# Designing a nanobody against a peptidase M15C domain

The target is a protein containing a peptidase M15C domain, and the sequence used here may be just one domain of it. The site is a mostly helical surface with an adjoining loop, combining aromatic, aliphatic and charged side chains.

Target sequence: MRLSRKQMIFSANIADLIHFANSVGVGLTFGEAYRTMYQQKQYLATGKSRTLNSNHLKRLAVDFNFFIKGKLTYNKKVLQSIGDYWESLHPKNKWGGNWRFRDTPHFEMKE

Starting nanobody: QVQLQESGGGLVQPGGSLRLSCAASGTSLNRYTTGWYRQAPGKERELVASIRSDGRTAYAESVEGRFTISRDNVKNTLYLQMNSLKPEDTAMYYCRDIFTGSWGQGTQVTVSS

Computed backbone of the complex, before any changes:
Amino acid sequence: MRLSRKQMIFSANIADLIHFANSVGVGLTFGEAYRTMYQQKQYLATGKSRTLNSNHLKRLAVDFNFFIKGKLTYNKKVLQSIGDYWESLHPKNKWGGNWRFRDTPHFEMKE
Amino acid sequence: QVQLQESGGGLVQPGGSLRLSCAASGTSLNRYTTGWYRQAPGKERELVASIRSDGRTAYAESVEGRFTISRDNVKNTLYLQMNSLKPEDTAMYYCRDIFTGSWGQGTQVTVSS
Repeated sequence: MRLSRKQMIFSANIADLIHFANSVGVGLTFGEAYRTMYQQKQYLATGKSRTLNSNHLKRLAVDFNFFIKGKLTYNKKVLQSIGDYWESLHPKNKWGGNWRFRDTPHFEMKE
Repeated sequence: QVQLQESGGGLVQPGGSLRLSCAASGTSLNRYTTGWYRQAPGKERELVASIRSDGRTAYAESVEGRFTISRDNVKNTLYLQMNSLKPEDTAMYYCRDIFTGSWGQGTQVTVSS
């Protein structure tokens, strides 16, 4: 499958996720989407990332900031239903909130 | 209250077919994305197939071309047609209501000679 087709599937799933979050009373704003290799190397060097192989490089990841009643939250338990919904949309969808090194803002589609 | 009842599992030989059903009450299976999950012994539960409210489907790479998810909105029932079954498909199969997070009790599929 071509990368652009994966990116189109990813975009459609992001739209569905945004709609779902709003429907359950969870507000969101965009964080980082595309990341250059230069930025990724800086993230690795400063400990913000553990790899040079990020799906942000491929436009297959996006970060969100989540708000409940106007208050920002990173809490995994509170956001679990959003993460579960994301992972239900496609078998390659992964939510960073389920990772050992937890990253609850992060939503991606694996290559 | 949401109730999900899986059925249709069993013992089959490699290459065989099964059709799983998930009858739902207390929720509408066409409101949000729903799907079939499986869990093999010693492994994590994984999404096998999903169907969106608009009818678009997605499949795990390991089952694509062999499994077909479908939904009957009148009967409020989700199906998984499983063809060309392999020993690696042996698992407990579950449906889930993603809106409430409720699971069914599961139905066992065993593929062995």

All structures and binding outcomes here are predicted by computation, not measured. Numbering runs sequentially along each chain and follows no antibody scheme. Mutations are always in the nanobody, and each trial is compared with the template, the best design so far.

## The three CDR loops against the helical face

Problem: Trial 1 is Thr33Gly + Ser50Asp + Ala58Val. In CDR1, Thr33 packs against target Tyr85, Ser88 and Leu89. In CDR2, Ser50 hydrogen-bonds to the backbone of target Ser88, and Ala58 rests on target His90. Is predicted binding unchanged?

Solution: No, it falls sharply, and no reliable complex emerges. Glycine removes packing surface and aspartate puts charge near the target backbone, but no single mutation can be blamed.

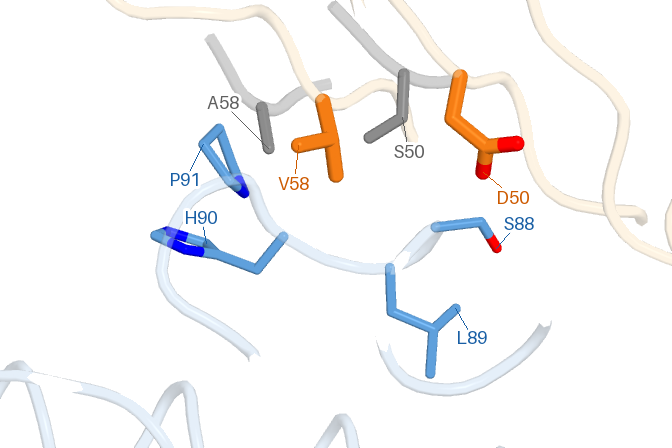
Ala58Val and Ser50Asp near target Ser88, Leu89, His90 and Pro91, with old side chains gray, new ones orange and target residues blue. Each close-up shows one of several predicted models, with close polar atoms joined by dashes; the text counts only contacts that most of the models share.

Problem: Trial 2 is Ile98Leu. In CDR3, Ile98 lies against target Asp84, Tyr85 and Ser88. Which way does predicted affinity shift?

Solution: Steeply downward, with no dependable docking. Leucine is the same size but branches differently, which may matter in this template. The contacts offer no firmer explanation.

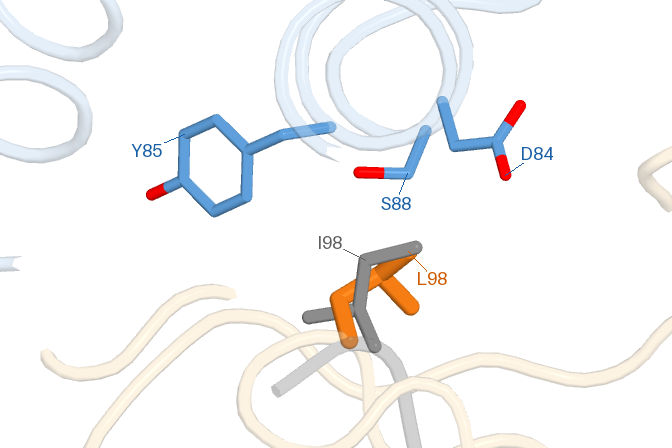
Ile98Leu beside target Asp84, Tyr85 and Ser88.

Problem: Trial 3 is Thr33Met + Arg52Ile + Ile98Asn. Thr33 and Ile98 flank target Tyr85, while Arg52 in CDR2 hydrogen-bonds to target Asn13 and forms a salt bridge with target Asp16. Report the expected outcome.

Solution: Binding is likely much impaired, and the nanobody finds no convincing placement. Methionine adds length, isoleucine removes charge and asparagine makes a packing position polar. Their effects cannot be separated.

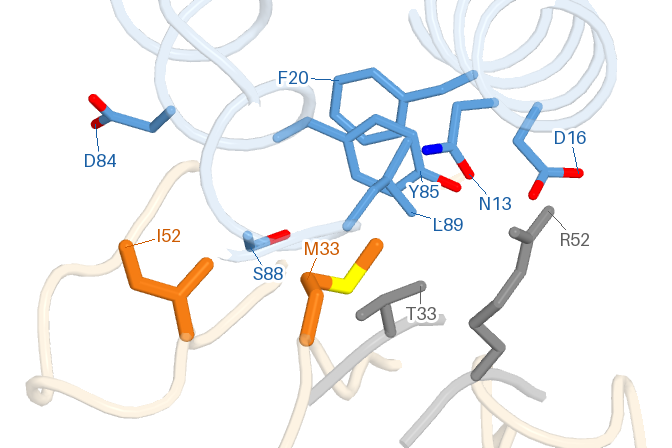
Thr33Met and Arg52Ile near target Asn13, Asp16, Tyr85 and Leu89.

## The rim and CDR3

Problem: Trial 4 is Ser53Arg, at a CDR2 position with no stable target contact. Does it leave predicted binding unchanged?

Solution: Yes, essentially. Arginine only grazes target His19, apparently too lightly to matter here, so the template stays.

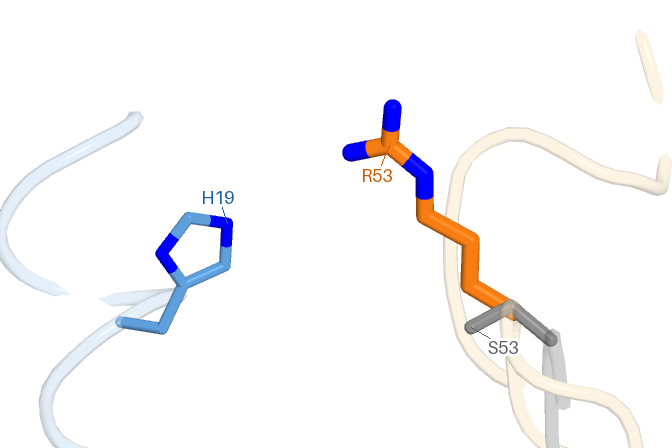
Ser53Arg beside target His19.

Problem: Trial 5 is Arg96His. In CDR3, Arg96 forms a salt bridge with target Asp84. Predict the direction of the affinity change.

Solution: Downward; affinity likely drops, and the docking becomes uncertain. Histidine is shorter and mostly uncharged at neutral pH, so it probably cannot maintain the bridge.

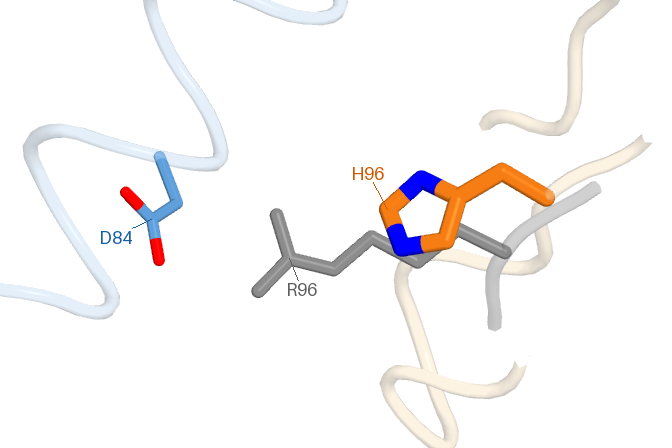
Arg96His beside target Asp84.

Problem: Trial 6 is Phe99Tyr. In CDR3, Phe99 just brushes target Val24. How should binding compare with the template?

Solution: It is likely comparable, and the template stays. Tyrosine makes the same faint contact, and its hydroxyl seems to find no partner.

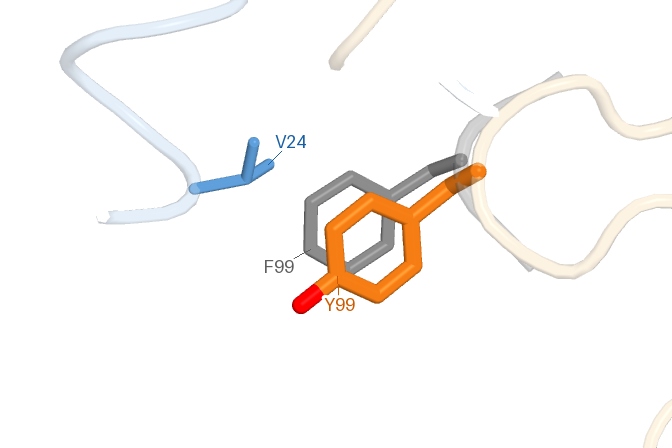
Phe99Tyr beside target Val24.

Problem: Trial 7 is Phe99Leu, replacing the same ring near target Val24. Does predicted binding stay level?

Solution: No, it goes up, and this design becomes the template. Leu99 packs against target Phe20, and nanobody Arg96 gains packing on target Asp84. A smaller aliphatic side chain may let CDR3 settle closer than either ring does.

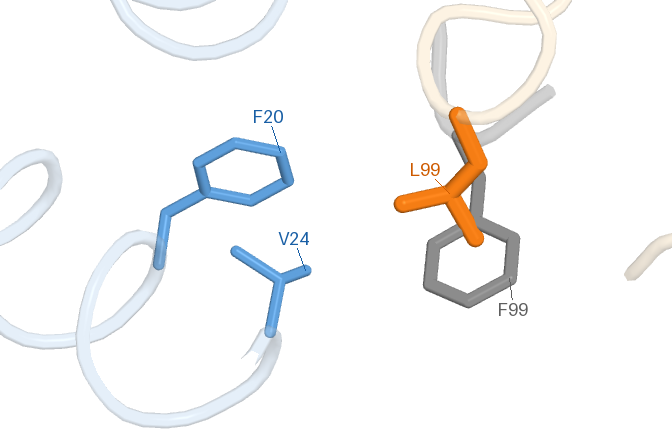
Phe99Leu beside target Phe20 and Val24.

## CDR1 and CDR2 across the helices

Problem: Trial 8 is Thr33Val, at the position facing target Tyr85, Ser88 and Leu89. Which way does expected affinity move?

Solution: Neither way, so the template stays. Valine has nearly the shape of threonine and keeps its partners, suggesting that the hydroxyl is dispensable. Nanobody Arg52 gains packing on target Leu89 and nanobody Arg56 pairs with target Asp16, while nanobody Tyr32 slips off target Tyr85.

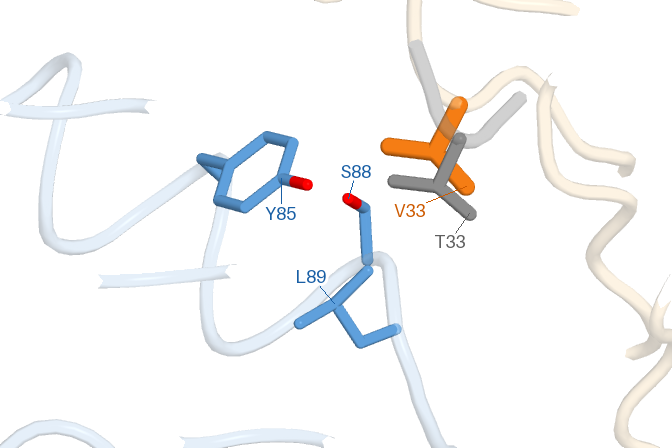
Thr33Val beside target Tyr85, Ser88 and Leu89.

Problem: Trial 9 is Tyr32Phe + Thr33Val + Ala58Ser. In CDR1, Tyr32 packs against target Phe20 and Tyr85 and hydrogen-bonds to target Ser23. Thr33 meets target Tyr85, Ser88 and Leu89, and Ala58 meets target His90. Report the expected outcome.

Solution: Binding is likely impaired. Phe32 keeps the packing but loses the hydrogen bond, and Val33 retains only target Tyr85. Ser58 bonds to the backbone of target Leu89 as nanobody Ser50 loses that bond, and CDR3 loses packing on target Asp84. Since Thr33Val alone is neutral, the other mutations or the combination are probably responsible.

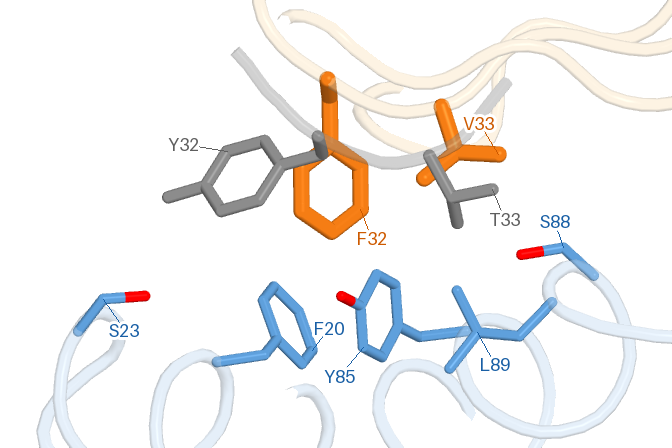
Thr33Val and Tyr32Phe near target Phe20, Ser23, Tyr85, Ser88 and Leu89.

Problem: Trial 10 is Thr33Arg, again opposite target Tyr85, Ser88 and Leu89. Is predicted binding unchanged?

Solution: No, it drops heavily, leaving no credible complex. A long, charged side chain probably cannot fit a space that suits threonine and valine.

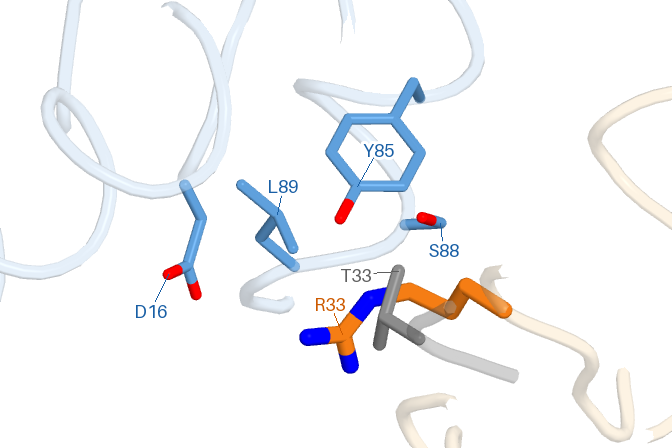
Thr33Arg near target Asp16, Tyr85, Ser88 and Leu89.

Problem: Trial 11 is Ser50Gly. In this template, Ser50 hydrogen-bonds to the backbone of target Ser88 and Leu89. Predict the shift in affinity.

Solution: Downward; affinity likely falls. Glycine makes no lasting contact, which suggests that the serine hydroxyl helps anchor the end of this target helix.

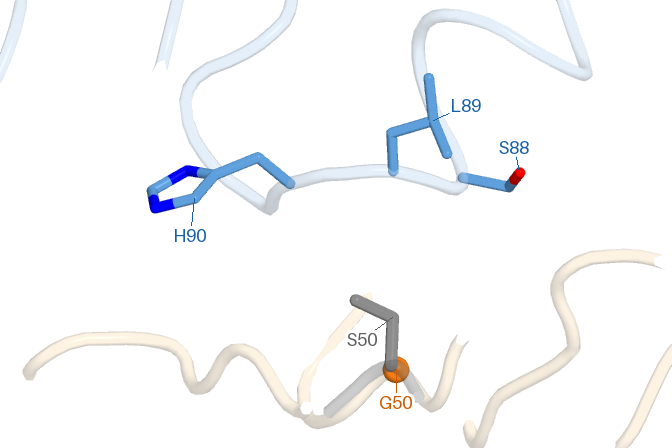
Ser50Gly beside target Ser88, Leu89 and His90.

Problem: Trial 12 is Arg56Lys. In CDR2, Arg56 lightly touches target Ala12. What binding outcome is expected?

Solution: Binding is likely weaker. Lysine keeps the charge but holds no steady contact. Arginine's broader tip may suit this edge, though so slight a contact explains little.

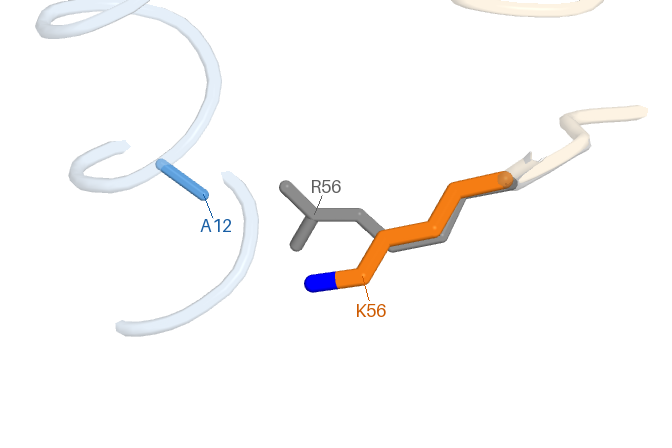
Arg56Lys beside target Ala12.

Problem: Trial 13 is Ser50Tyr, replacing the serine bonded to the backbone of target Ser88 and Leu89. Does predicted binding hold steady?

Solution: No, it falls greatly, with no trustworthy placement. Tyrosine carries its hydroxyl on a large ring, probably too far out to make the same bonds and too bulky for the space.

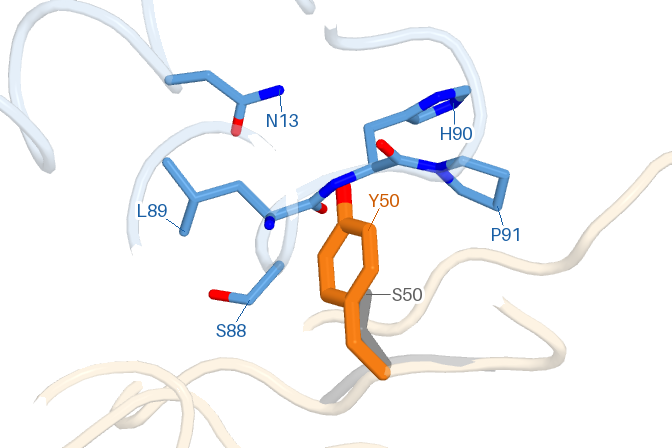
Ser50Tyr, laid onto the earlier design's pose, near target Asn13, Ser88, Leu89, His90 and Pro91.

Problem: Trial 14 is Tyr32Phe alone. Tyr32 packs against target Phe20 and Tyr85 and bonds to target Ser23. Which way does predicted affinity go?

Solution: Far downward, and the docking is unresolved. Only a hydroxyl is removed, so its bond to target Ser23 probably matters. Why the same mutation costs less within trial 9 is unclear.

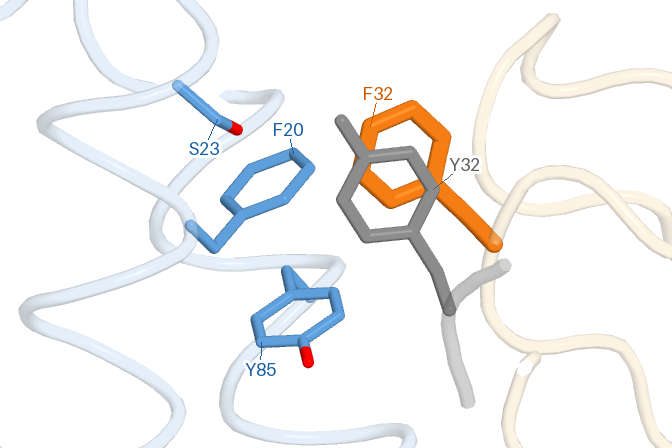
Tyr32Phe beside target Phe20, Ser23 and Tyr85.

## The central patch and its polar borders

Problem: Trial 15 is Thr33Val + Ser53Arg + Ile98Leu. Thr33 meets target Tyr85, Ser88 and Leu89, Ser53 has no stable partner, and Ile98 now rests on target Asp84 and Tyr85. Report the expected outcome.

Solution: Binding is likely improved, and all three mutations enter the template. Val33 keeps its packing and adds a backbone hydrogen bond to target Tyr85. Arg53 packs against target His19, and Leu98 against target Tyr85 and Ser88. Nanobody Arg52 gains target Leu89 but loses its salt bridge with target Asp16.

Singly, these mutations are neutral or, for Ile98Leu before Phe99Leu is present, very harmful. The gain therefore seems to depend on context, and none earns sole credit.

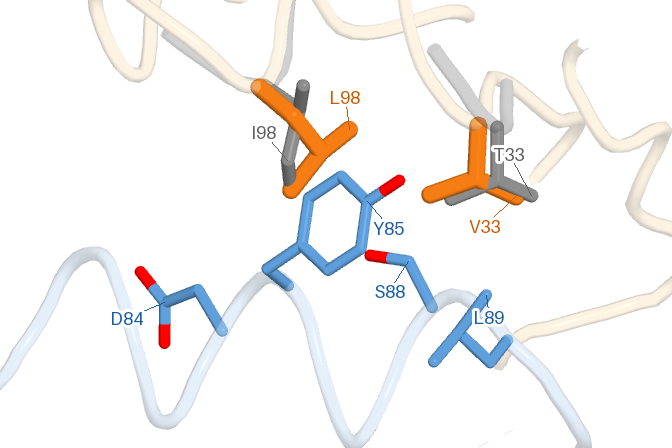
Thr33Val and Ile98Leu near target Asp84, Tyr85, Ser88 and Leu89.

Problem: Trial 16 is Arg53Leu, changing the residue that lies against target His19. Is predicted binding unchanged?

Solution: No, it drops sharply. Leucine makes no stable contact. Nanobody Tyr32 also loses its bond to target Ser23, while Val33 loses its bond to target Tyr85 and Leu98 its packing there. Arginine's reach may steady this template, although earlier ones manage with serine.

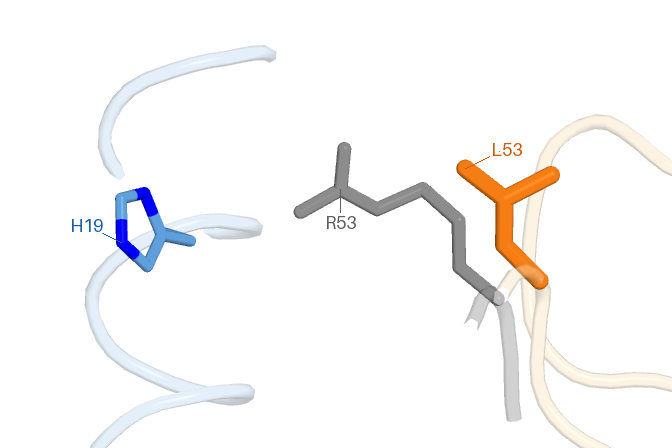
Arg53Leu beside target His19.

Problem: Trial 17 is Arg96Leu, at the salt bridge with target Asp84. Predict the direction of the affinity change.

Solution: Strongly downward; affinity likely drops, and no reliable complex forms. Leucine cannot pair with a carboxylate. Together with the histidine result, this points to a need for a long, positive side chain.

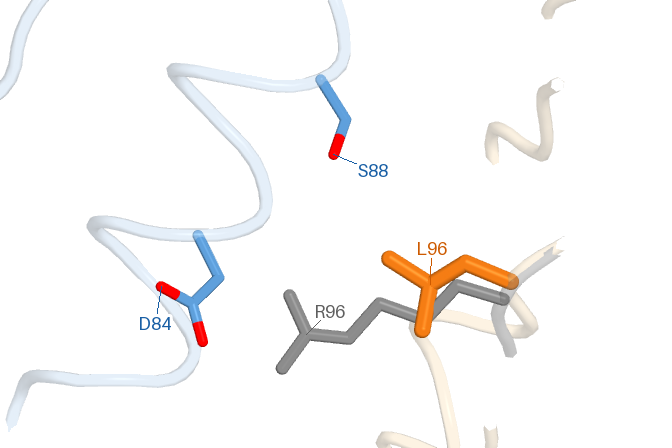
Arg96Leu near target Asp84 and Ser88.

Problem: Trial 18 is Ser50Thr + Arg96Gly + Leu98Tyr. Ser50 bonds to the backbone of target Ser88 and Leu89, Arg96 pairs with target Asp84, and Leu98 packs against target Tyr85 and Ser88. How should binding compare?

Solution: It is likely far weaker, with no settled docking. Losing Arg96 could be enough, judging by the single mutations there, so little can be concluded about the other two.

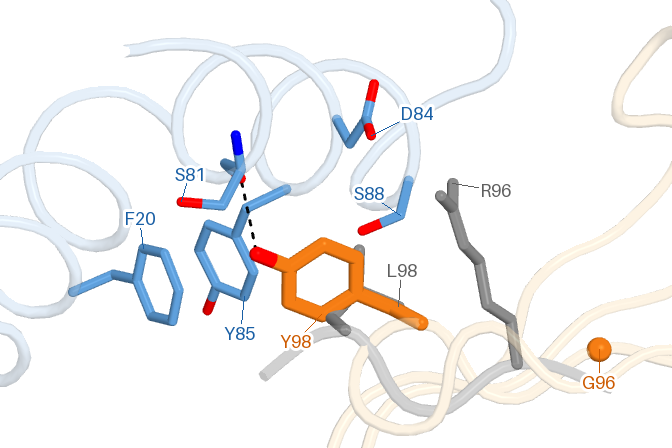
Leu98Tyr and Arg96Gly near target Phe20, Asp84, Tyr85 and Ser88.

Problem: Trial 19 is Arg52Ala. Arg52 now hydrogen-bonds to target Asn13 and packs against target Leu89. Does predicted binding stay the same?

Solution: No, it goes up, and this design becomes the template. Alanine only skims target Asp16 and Leu89, but nanobody Arg56 now packs against target Ala12 and takes over the bond to target Asn13. Removing one arginine may give the other room and ease repulsion between them.

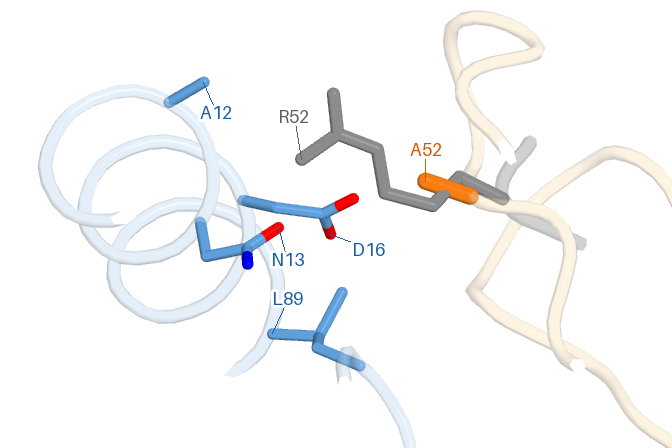
Arg52Ala near target Ala12, Asn13, Asp16 and Leu89.

## What this target wants from a binder

The best design carries Thr33Val + Arg52Ala + Ser53Arg + Ile98Leu + Phe99Leu. It is predicted to bind far better than the starting nanobody, with moderate confidence in the modelled interface.

Best design: QVQLQESGGGLVQPGGSLRLSCAASGTSLNRYVTGWYRQAPGKERELVASIARDGRTAYAESVEGRFTISRDNVKNTLYLQMNSLKPEDTAMYYCRDLLTGSWGQGTQVTVSS

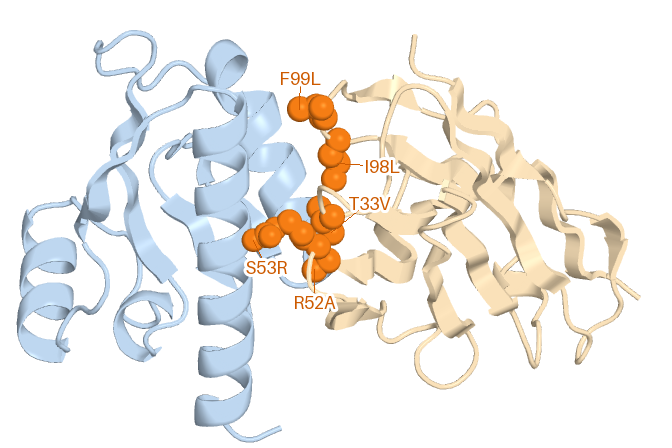
The whole final complex, with the target pale blue, the nanobody pale orange and side chains that differ from the start as orange spheres.

At the centre, the predictions favor compact packing around target Tyr85, Ser88 and Leu89. That means valine or threonine at nanobody position 33 and an aliphatic residue at 98, where the choice of isoleucine or leucine depends on the other mutations. Leucine is preferred to a ring at 99, although it is not among the final model's main contacts.

Around that centre, they favor specific polar anchors on the nanobody: Tyr32 for target Ser23, Ser50 for the backbone of target Ser88 and Leu89, and Arg96 for target Asp84. At the rim, Arg53 reaches target His19, and Arg56 serves target Ala12 and Asn13 when position 52 is small. The final model also has untested framework contacts, with nanobody Tyr37 bonding to target Ser88, Leu47 packing against target Ser88, His90 and Pro91, and Glu61 pairing with target Lys92.

The predictions argue against bulky side chains at nanobody positions 33 and 50, removing the hydroxyl at 32 or 50, and replacing the arginines at 53, 56 or 96.